# Mutations in a minibinder against a short-chain dehydrogenase/reductase

The target is a short-chain dehydrogenase/reductase (SDR) from Pseudomonadota.

Target sequence: MNDVRAGFEEKVFPHFSTAQAALPFLTQHGSITFIAAVTAHAAMPGTAGIGSANAAVAALVPILAAELKPRRVNGVSPGIVDTPWWSFLSDEQKAPIFAEYAAKTPVGRVGNADDIADAIYFLVANAFMSGEVVICDGGLRLGG

Starting binder sequence: SSKDRALERFLRSFLSGDLGDAPVVVDEDEDSYRVVVPIDGEKYLVDVEVDDDGNLEIRSIAKL

Predicted starting complex, target first:
Amino acid sequence: MNDVRAGFEEKVFPHFSTAQAALPFLTQHGSITFIAAVTAHAAMPGTAGIGSANAAVAALVPILAAELKPRRVNGVSPGIVDTPWWSFLSDEQKAPIFAEYAAKTPVGRVGNADDIADAIYFLVANAFMSGEVVICDGGLRLGG
Amino acid sequence: SSKDRALERFLRSFLSGDLGDAPVVVDEDEDSYRVVVPIDGEKYLVDVEVDDDGNLEIRSIAKL
């Protein structure tokens, strides 16, 4: 239960509250892009807390897209991405984890910030995209 | 356009930090973007002007 509660407190509530706080300042041409993660879409043991939180974030996308129209609401679900999020680990601790996920990821590597930025930019710039969660994970969700 | 390239640069800079604890909120008018950024657990609306060279200048910051 604590892992699930922590996931909601650390991800779901900040995502929703940020979107809510932004609404008075958002014109009808504005867009919101939520950031979930591959754990919303893949069965990865040990991720019930963050996976349920990411699934909740992903579920908000179509609901809020319908509610806030004509403003657009989309989402991106990253795979394993080398960002400062991993800074609680030393480089020696990260290297084998990233090597394992690179081997599990069909495109043969973990992602970087540019991979995710390109996906978000596409969703922000394409005025015909609303209500969609784009999984940007190098195919990780498909691995076994 | 130079405005599109500036948005791309902003997103890359924003995402070089931690991913995933707040959505990316973008609104635009002719010469600027309004984005929401988290700072120390608080949320701020940042109005960012883009010049013709693609440089970003902060016009205002307001706590949400």

All structures and binding effects described here are computational predictions, not measurements.

## 1. D21S

The D21S mutant's predicted engagement with the target remains steady. Aspartate and serine at this binder loop position both merely graze target E10, P14 and H15, suggesting that neither side chain contributes much. The starting design remains the baseline.

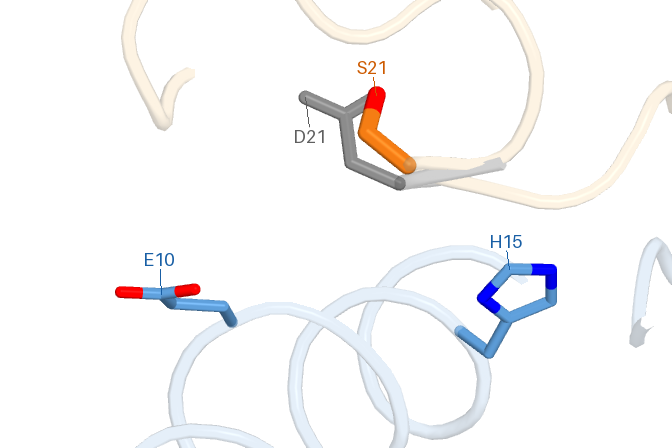
D21S near target E10 and H15, with the old side chain gray, the new one orange and target residues blue. Here and below, any dashes link polar atoms that lie close in one sampled model; the text goes by what most predictions agree on, which may be fewer bonds.

## 2. E8Q/K43R

All told, E8Q/K43R is predicted to bind far more strongly. In binder helix 1, Q8 still rests against target Y121 but removes a negative charge near target D118. On strand 3, R43 adds hydrogen bonds to target S17 and T18, where lysine only packs. Reduced repulsion and better hydrogen bonding may each contribute, and both mutations enter the baseline.

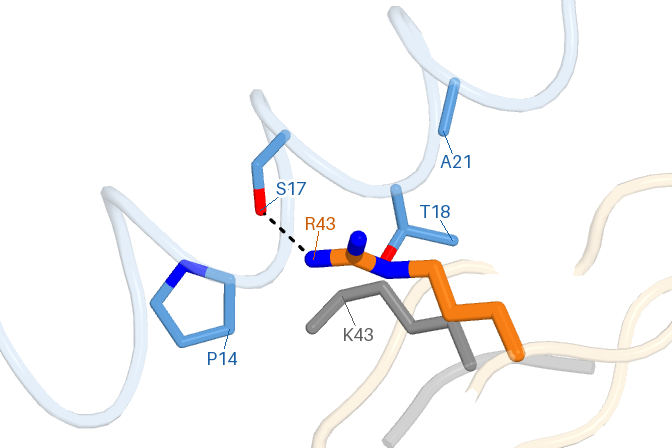
K43R beside target S17 and T18.

## 3. Q8N/R43E

Computed binding strength for Q8N/R43E is lower than for the baseline. The shorter N8 no longer reaches target Y121, while E43 hydrogen-bonds to target T18 but loses S17. Either loss could account for the decline, and the pair is dropped.

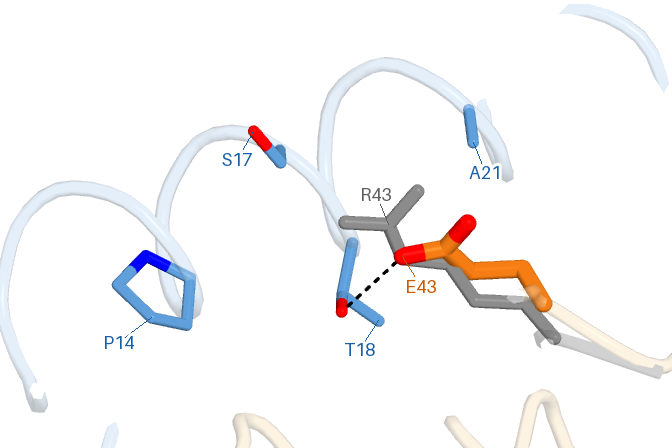
R43E with target S17, T18 and A21.

## 4. D21S

On the current baseline, D21S leaves modelled engagement about the same. The loop gives up a backbone hydrogen bond to target H15, apparently at little cost. The binder keeps D21.

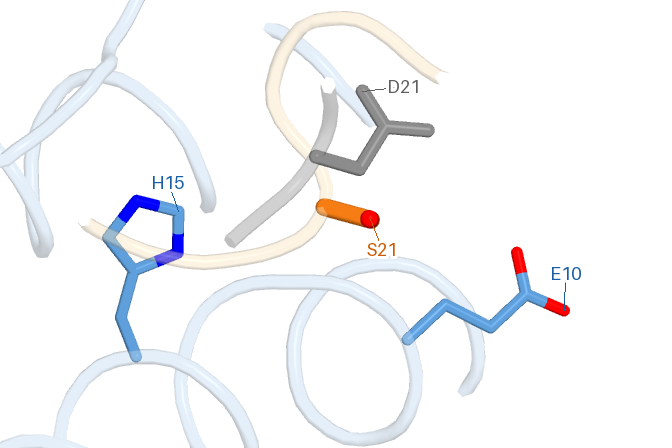
D21S alongside target E10 and H15.

## 5. P38R/G54D

Overall, P38R/G54D is expected to bind more strongly. On binder strand 2, the long R38 side chain reaches target P14, whereas proline has no lasting contact. Position 54, on strand 4, stays off the interface. The added packing is a plausible cause, although an indirect effect of D54 cannot be excluded. Both are carried forward.

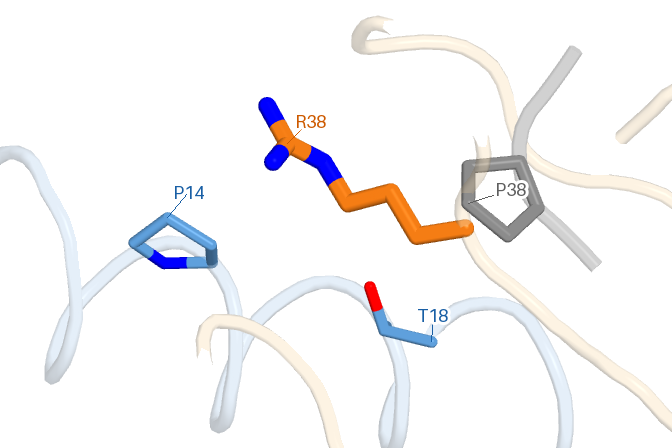
P38R near target P14 and T18.

## 6. R43S/L64W

Predicted affinity for R43S/L64W falls below the baseline's. The small S43 loses arginine's hydrogen bond to target S17 and its packing against T18 and A21. At the binder's C-terminus, W64 extends contact from target F25 to A21 and A22. That extra coverage may fail to offset the loss of arginine, and neither mutation is kept.

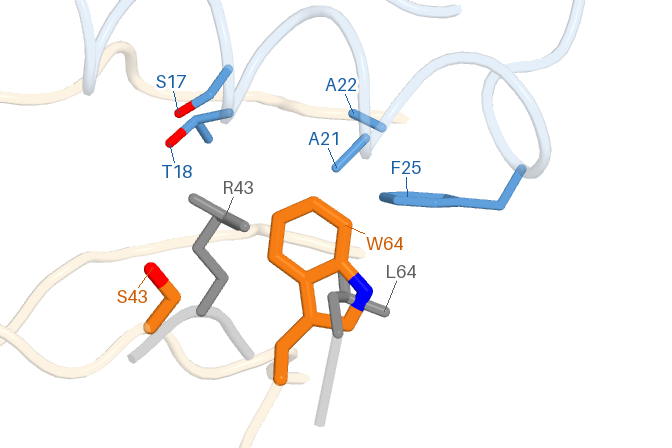
R43S and L64W with target S17, T18, A21, A22 and F25.

## 7. L11R

The L11R mutant's predicted engagement fades sharply. In helix 1, L11 sits against target A117, I120 and Y121; with arginine, the binder cannot be placed reliably. Burying a charge in this hydrophobic patch is probably costly, and leucine stays.

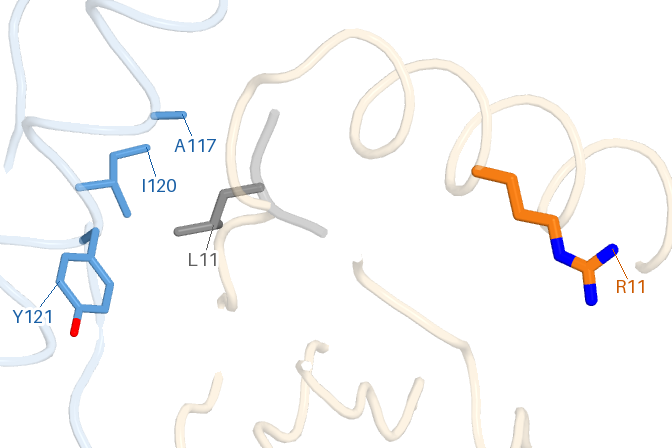
L11R laid onto the baseline pose, with target A117, I120 and Y121.

## 8. D27T/R43Q

On balance, D27T/R43Q is modelled to bind about as well as the baseline. On binder strand 1, threonine preserves the hydrogen bonding to target T27 but loses packing against T27 and G30. Binder Q43 still lies against target T18 and A21, and hydrogen-bonds to T18 instead of S17. These polar replacements appear adequate, but the baseline is unchanged.

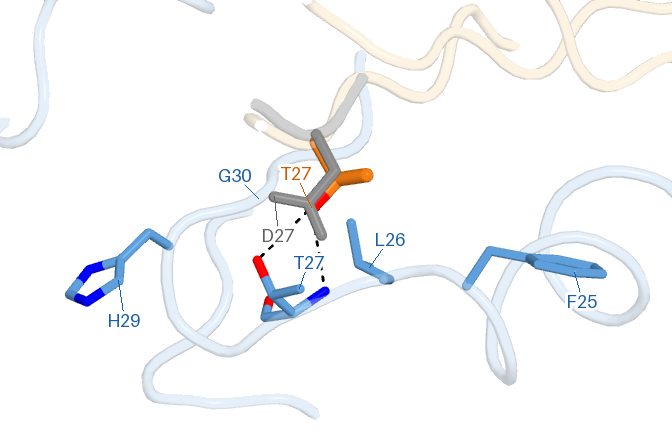
D27T beside target L26, T27 and G30.

## 9. G17V/V25Q

Binding strength for G17V/V25Q is predicted to be lower, and the binder adopts a different pose. On strand 1, V25 nestles against target A22, L26 and I32, a nonpolar surface that probably suits glutamine poorly. In helix 1, G17 only skims target P84. Neither replacement holds a stable contact, and both are discarded.

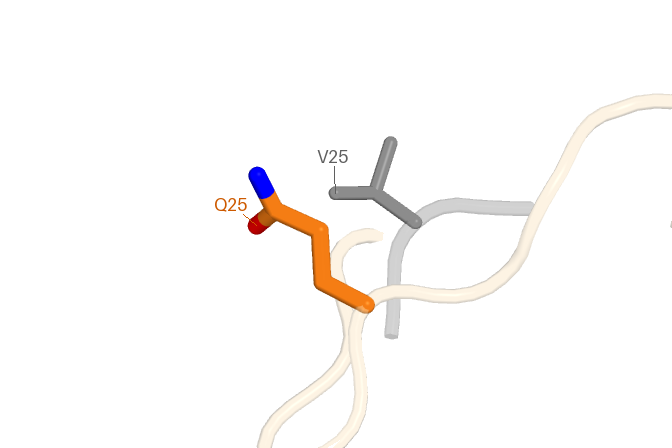
V25Q with the old binder laid onto the new pose and no target residue close enough to draw.

## 10. D4E/A22L/V36A

Computed engagement weakens for D4E/A22L/V36A. In helix 1, E4 still touches target Y121 but lacks aspartate's hydrogen bond to it. Loop residue L22 meets target T18 just as alanine does, while shortening V36 on strand 2 removes contact with target A22. These losses may add up, and the baseline stands.

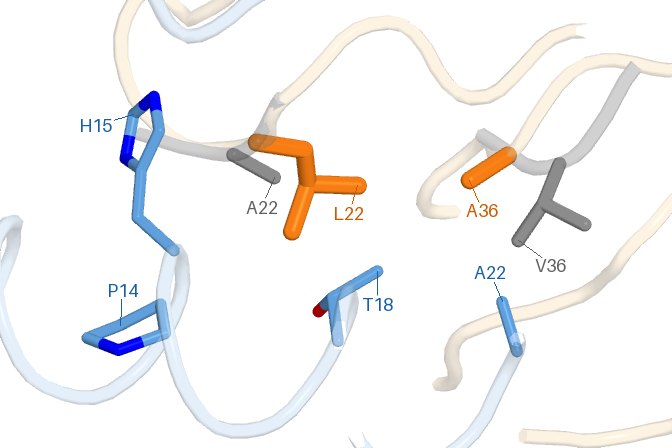
A22L and V36A near target T18 and A22.

## 11. P23V

All told, P23V is predicted to bind much as the baseline does. Loop residue P23 fits among target H15, T18, A19, I32 and F34. Valine gives up that packing and takes over binder V24's backbone hydrogen bond to target T33. Binder A22 now reaches target F34, and V24 reaches target A22 and I32, which may compensate. Proline is retained.

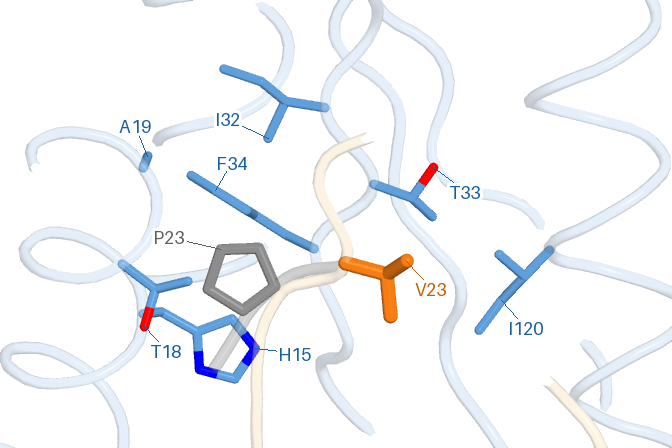
P23V among target H15, T18, I32, T33 and F34.

## 12. Q8S/R12N/L64M

Modelled affinity for Q8S/R12N/L64M is far below the baseline's. Binder S8 trades packing against target Y121 for a hydrogen bond to D118. One helical turn away, N12 replaces salt bridges to target D114 and D118 with a hydrogen bond to D114. Binder M64 keeps target F25 and adds A21, so the helix mutations seem the likelier cause. None is adopted.

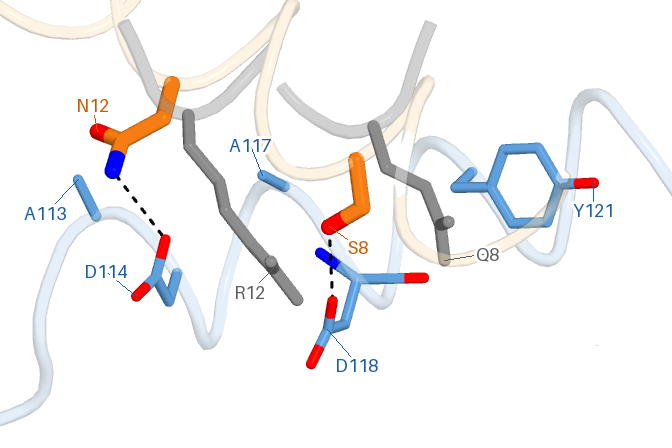
Q8S and R12N with target D114, D118 and Y121.

## 13. L15I/A22T/R43K

The L15I/A22T/R43K mutant's engagement is expected to fade. In helix 1, I15 keeps target I116 and I120 but exchanges A117 for A113. Binder T22 loosens contact with target T18, and K43 hydrogen-bonds to T18 while losing target S17 and A21. Binder R12 also loses its salt bridge to target D118. No single cause is isolated, and the set is dropped.

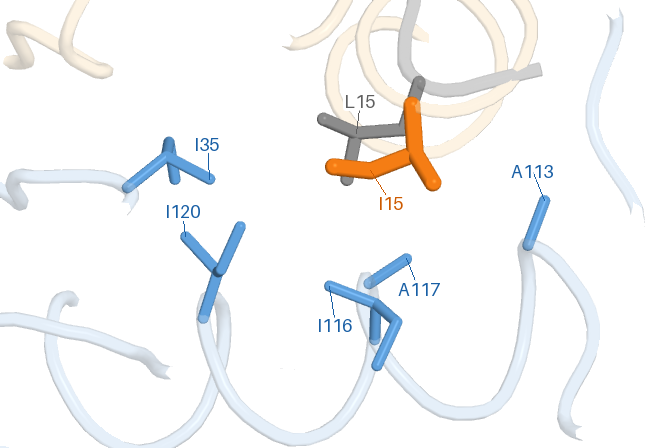
L15I beside target A113, I116, A117 and I120.

## 14. R12K/S13A/G17Q

Taken together, the helix 1 mutations R12K/S13A/G17Q strengthen predicted binding. K12 retains the salt bridge to target D118 but not to D114, position 13 stays off the interface, and Q17, like glycine, only brushes target P84. Binder R34 gains a hydrogen bond to the backbone of target F25, but the mutated residues' own contacts do not explain the gain. This mutant becomes the baseline.

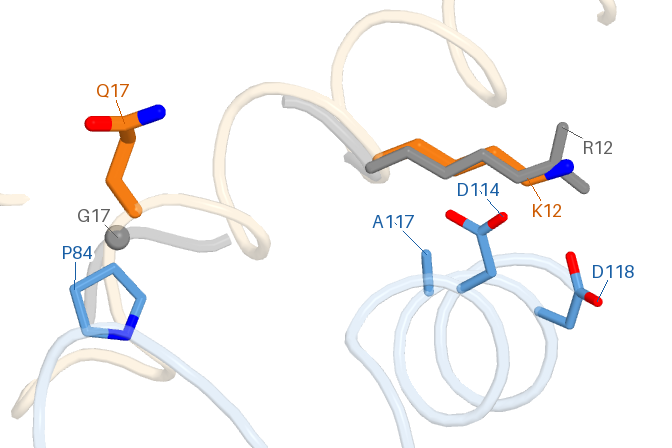
R12K and G17Q with target P84, D114, A117 and D118.

## 15. V26Y

Computed binding strength for V26Y is far lower, with no dependable pose. On strand 1, V26 pairs its backbone with target S31 and sets its side chain against target V124. A bulky aromatic ring probably cannot fit without disrupting that pairing, and valine stays.

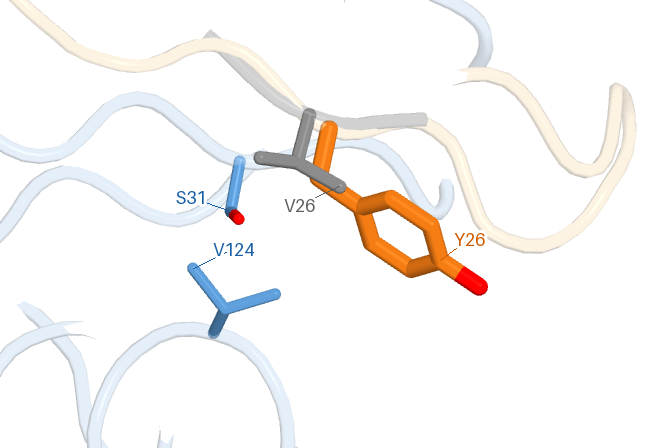
V26Y near target S31 and V124.

## 16. D4E/P23R/V26I

Predicted engagement drops steeply for D4E/P23R/V26I, and its placement on the target is uncertain. In the baseline, D4 touches target Y121, P23 occupies the largely nonpolar site around target I32 and F34, and V26 meets target V124. Charge at position 23 or bulk at 26 could be responsible, but the effects are not separated. The baseline is kept.

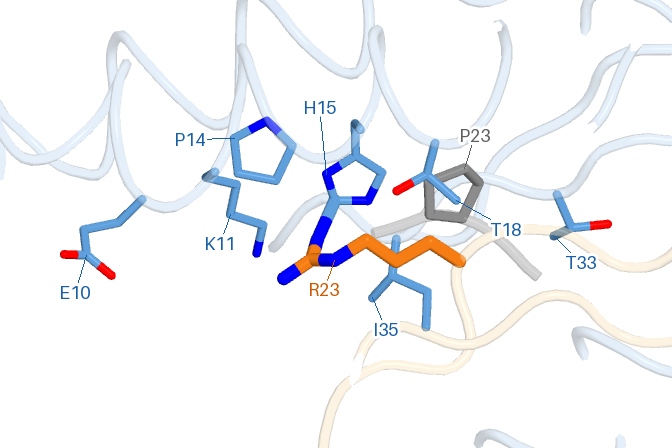
P23R with target P14, H15, T18 and T33.

## 17. E49A

Overall, E49A is predicted to bind more strongly. Neither glutamate nor alanine at this strand 3 position makes lasting contact with the target, so the contacts offer no explanation. The mutation is kept.

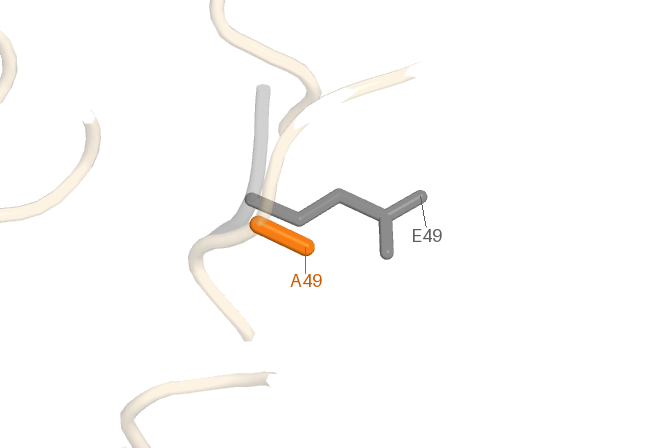
E49A, with no target residue near enough to draw.

## Final design and target preferences

The best design carries E8Q/R12K/S13A/G17Q/P38R/K43R/E49A/G54D. Its interface is modelled with confidence, and it is predicted to bind far more strongly than the starting design.

Final binder sequence: SSKDRALQRFLKAFLSQDLGDAPVVVDEDEDSYRVVVRIDGERYLVDVAVDDDDNLEIRSIAKL

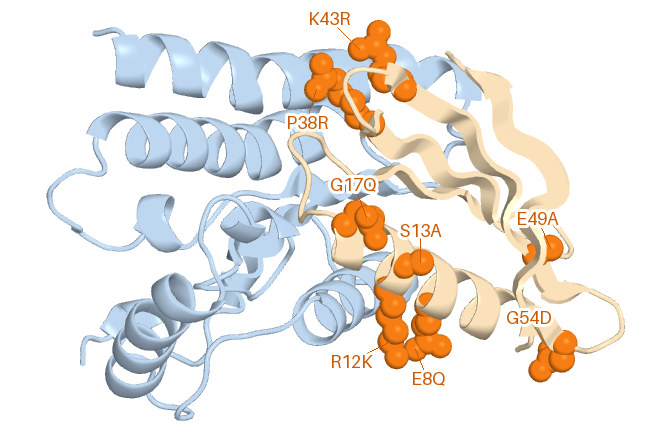
The final complex, with the target pale blue, the binder pale orange and side chains that differ from the start as orange spheres.

The predictions favor a hydrophobic face on binder helix 1, with L7, L11 and L15 covering target I116, A117, I120 and Y121, extended by loop residue L19. They also favor compact nonpolar residues at binder positions 23 to 26, where P23 and V25 supply packing and V24 and V26 pair their backbones with target T33 and S31. Binder L45 and L64 cover target F25.

Around this core, the evidence comes mostly from combined mutations. Binder position 8 appears to suit a neutral side chain long enough to reach target Y121, and position 12 a positive one near target D114 and D118, although the final model shows no salt bridge there. Arginine at 38 reaches target P14, and position 43 appears to suit arginine or glutamine against target T18 and A21.

The predictions most clearly disfavor arginine at binder position 11 and tyrosine at 26. More tentatively, they argue against a charge at 23, a polar residue at 25, an acid at 8, and short side chains at 8, 12 or 43.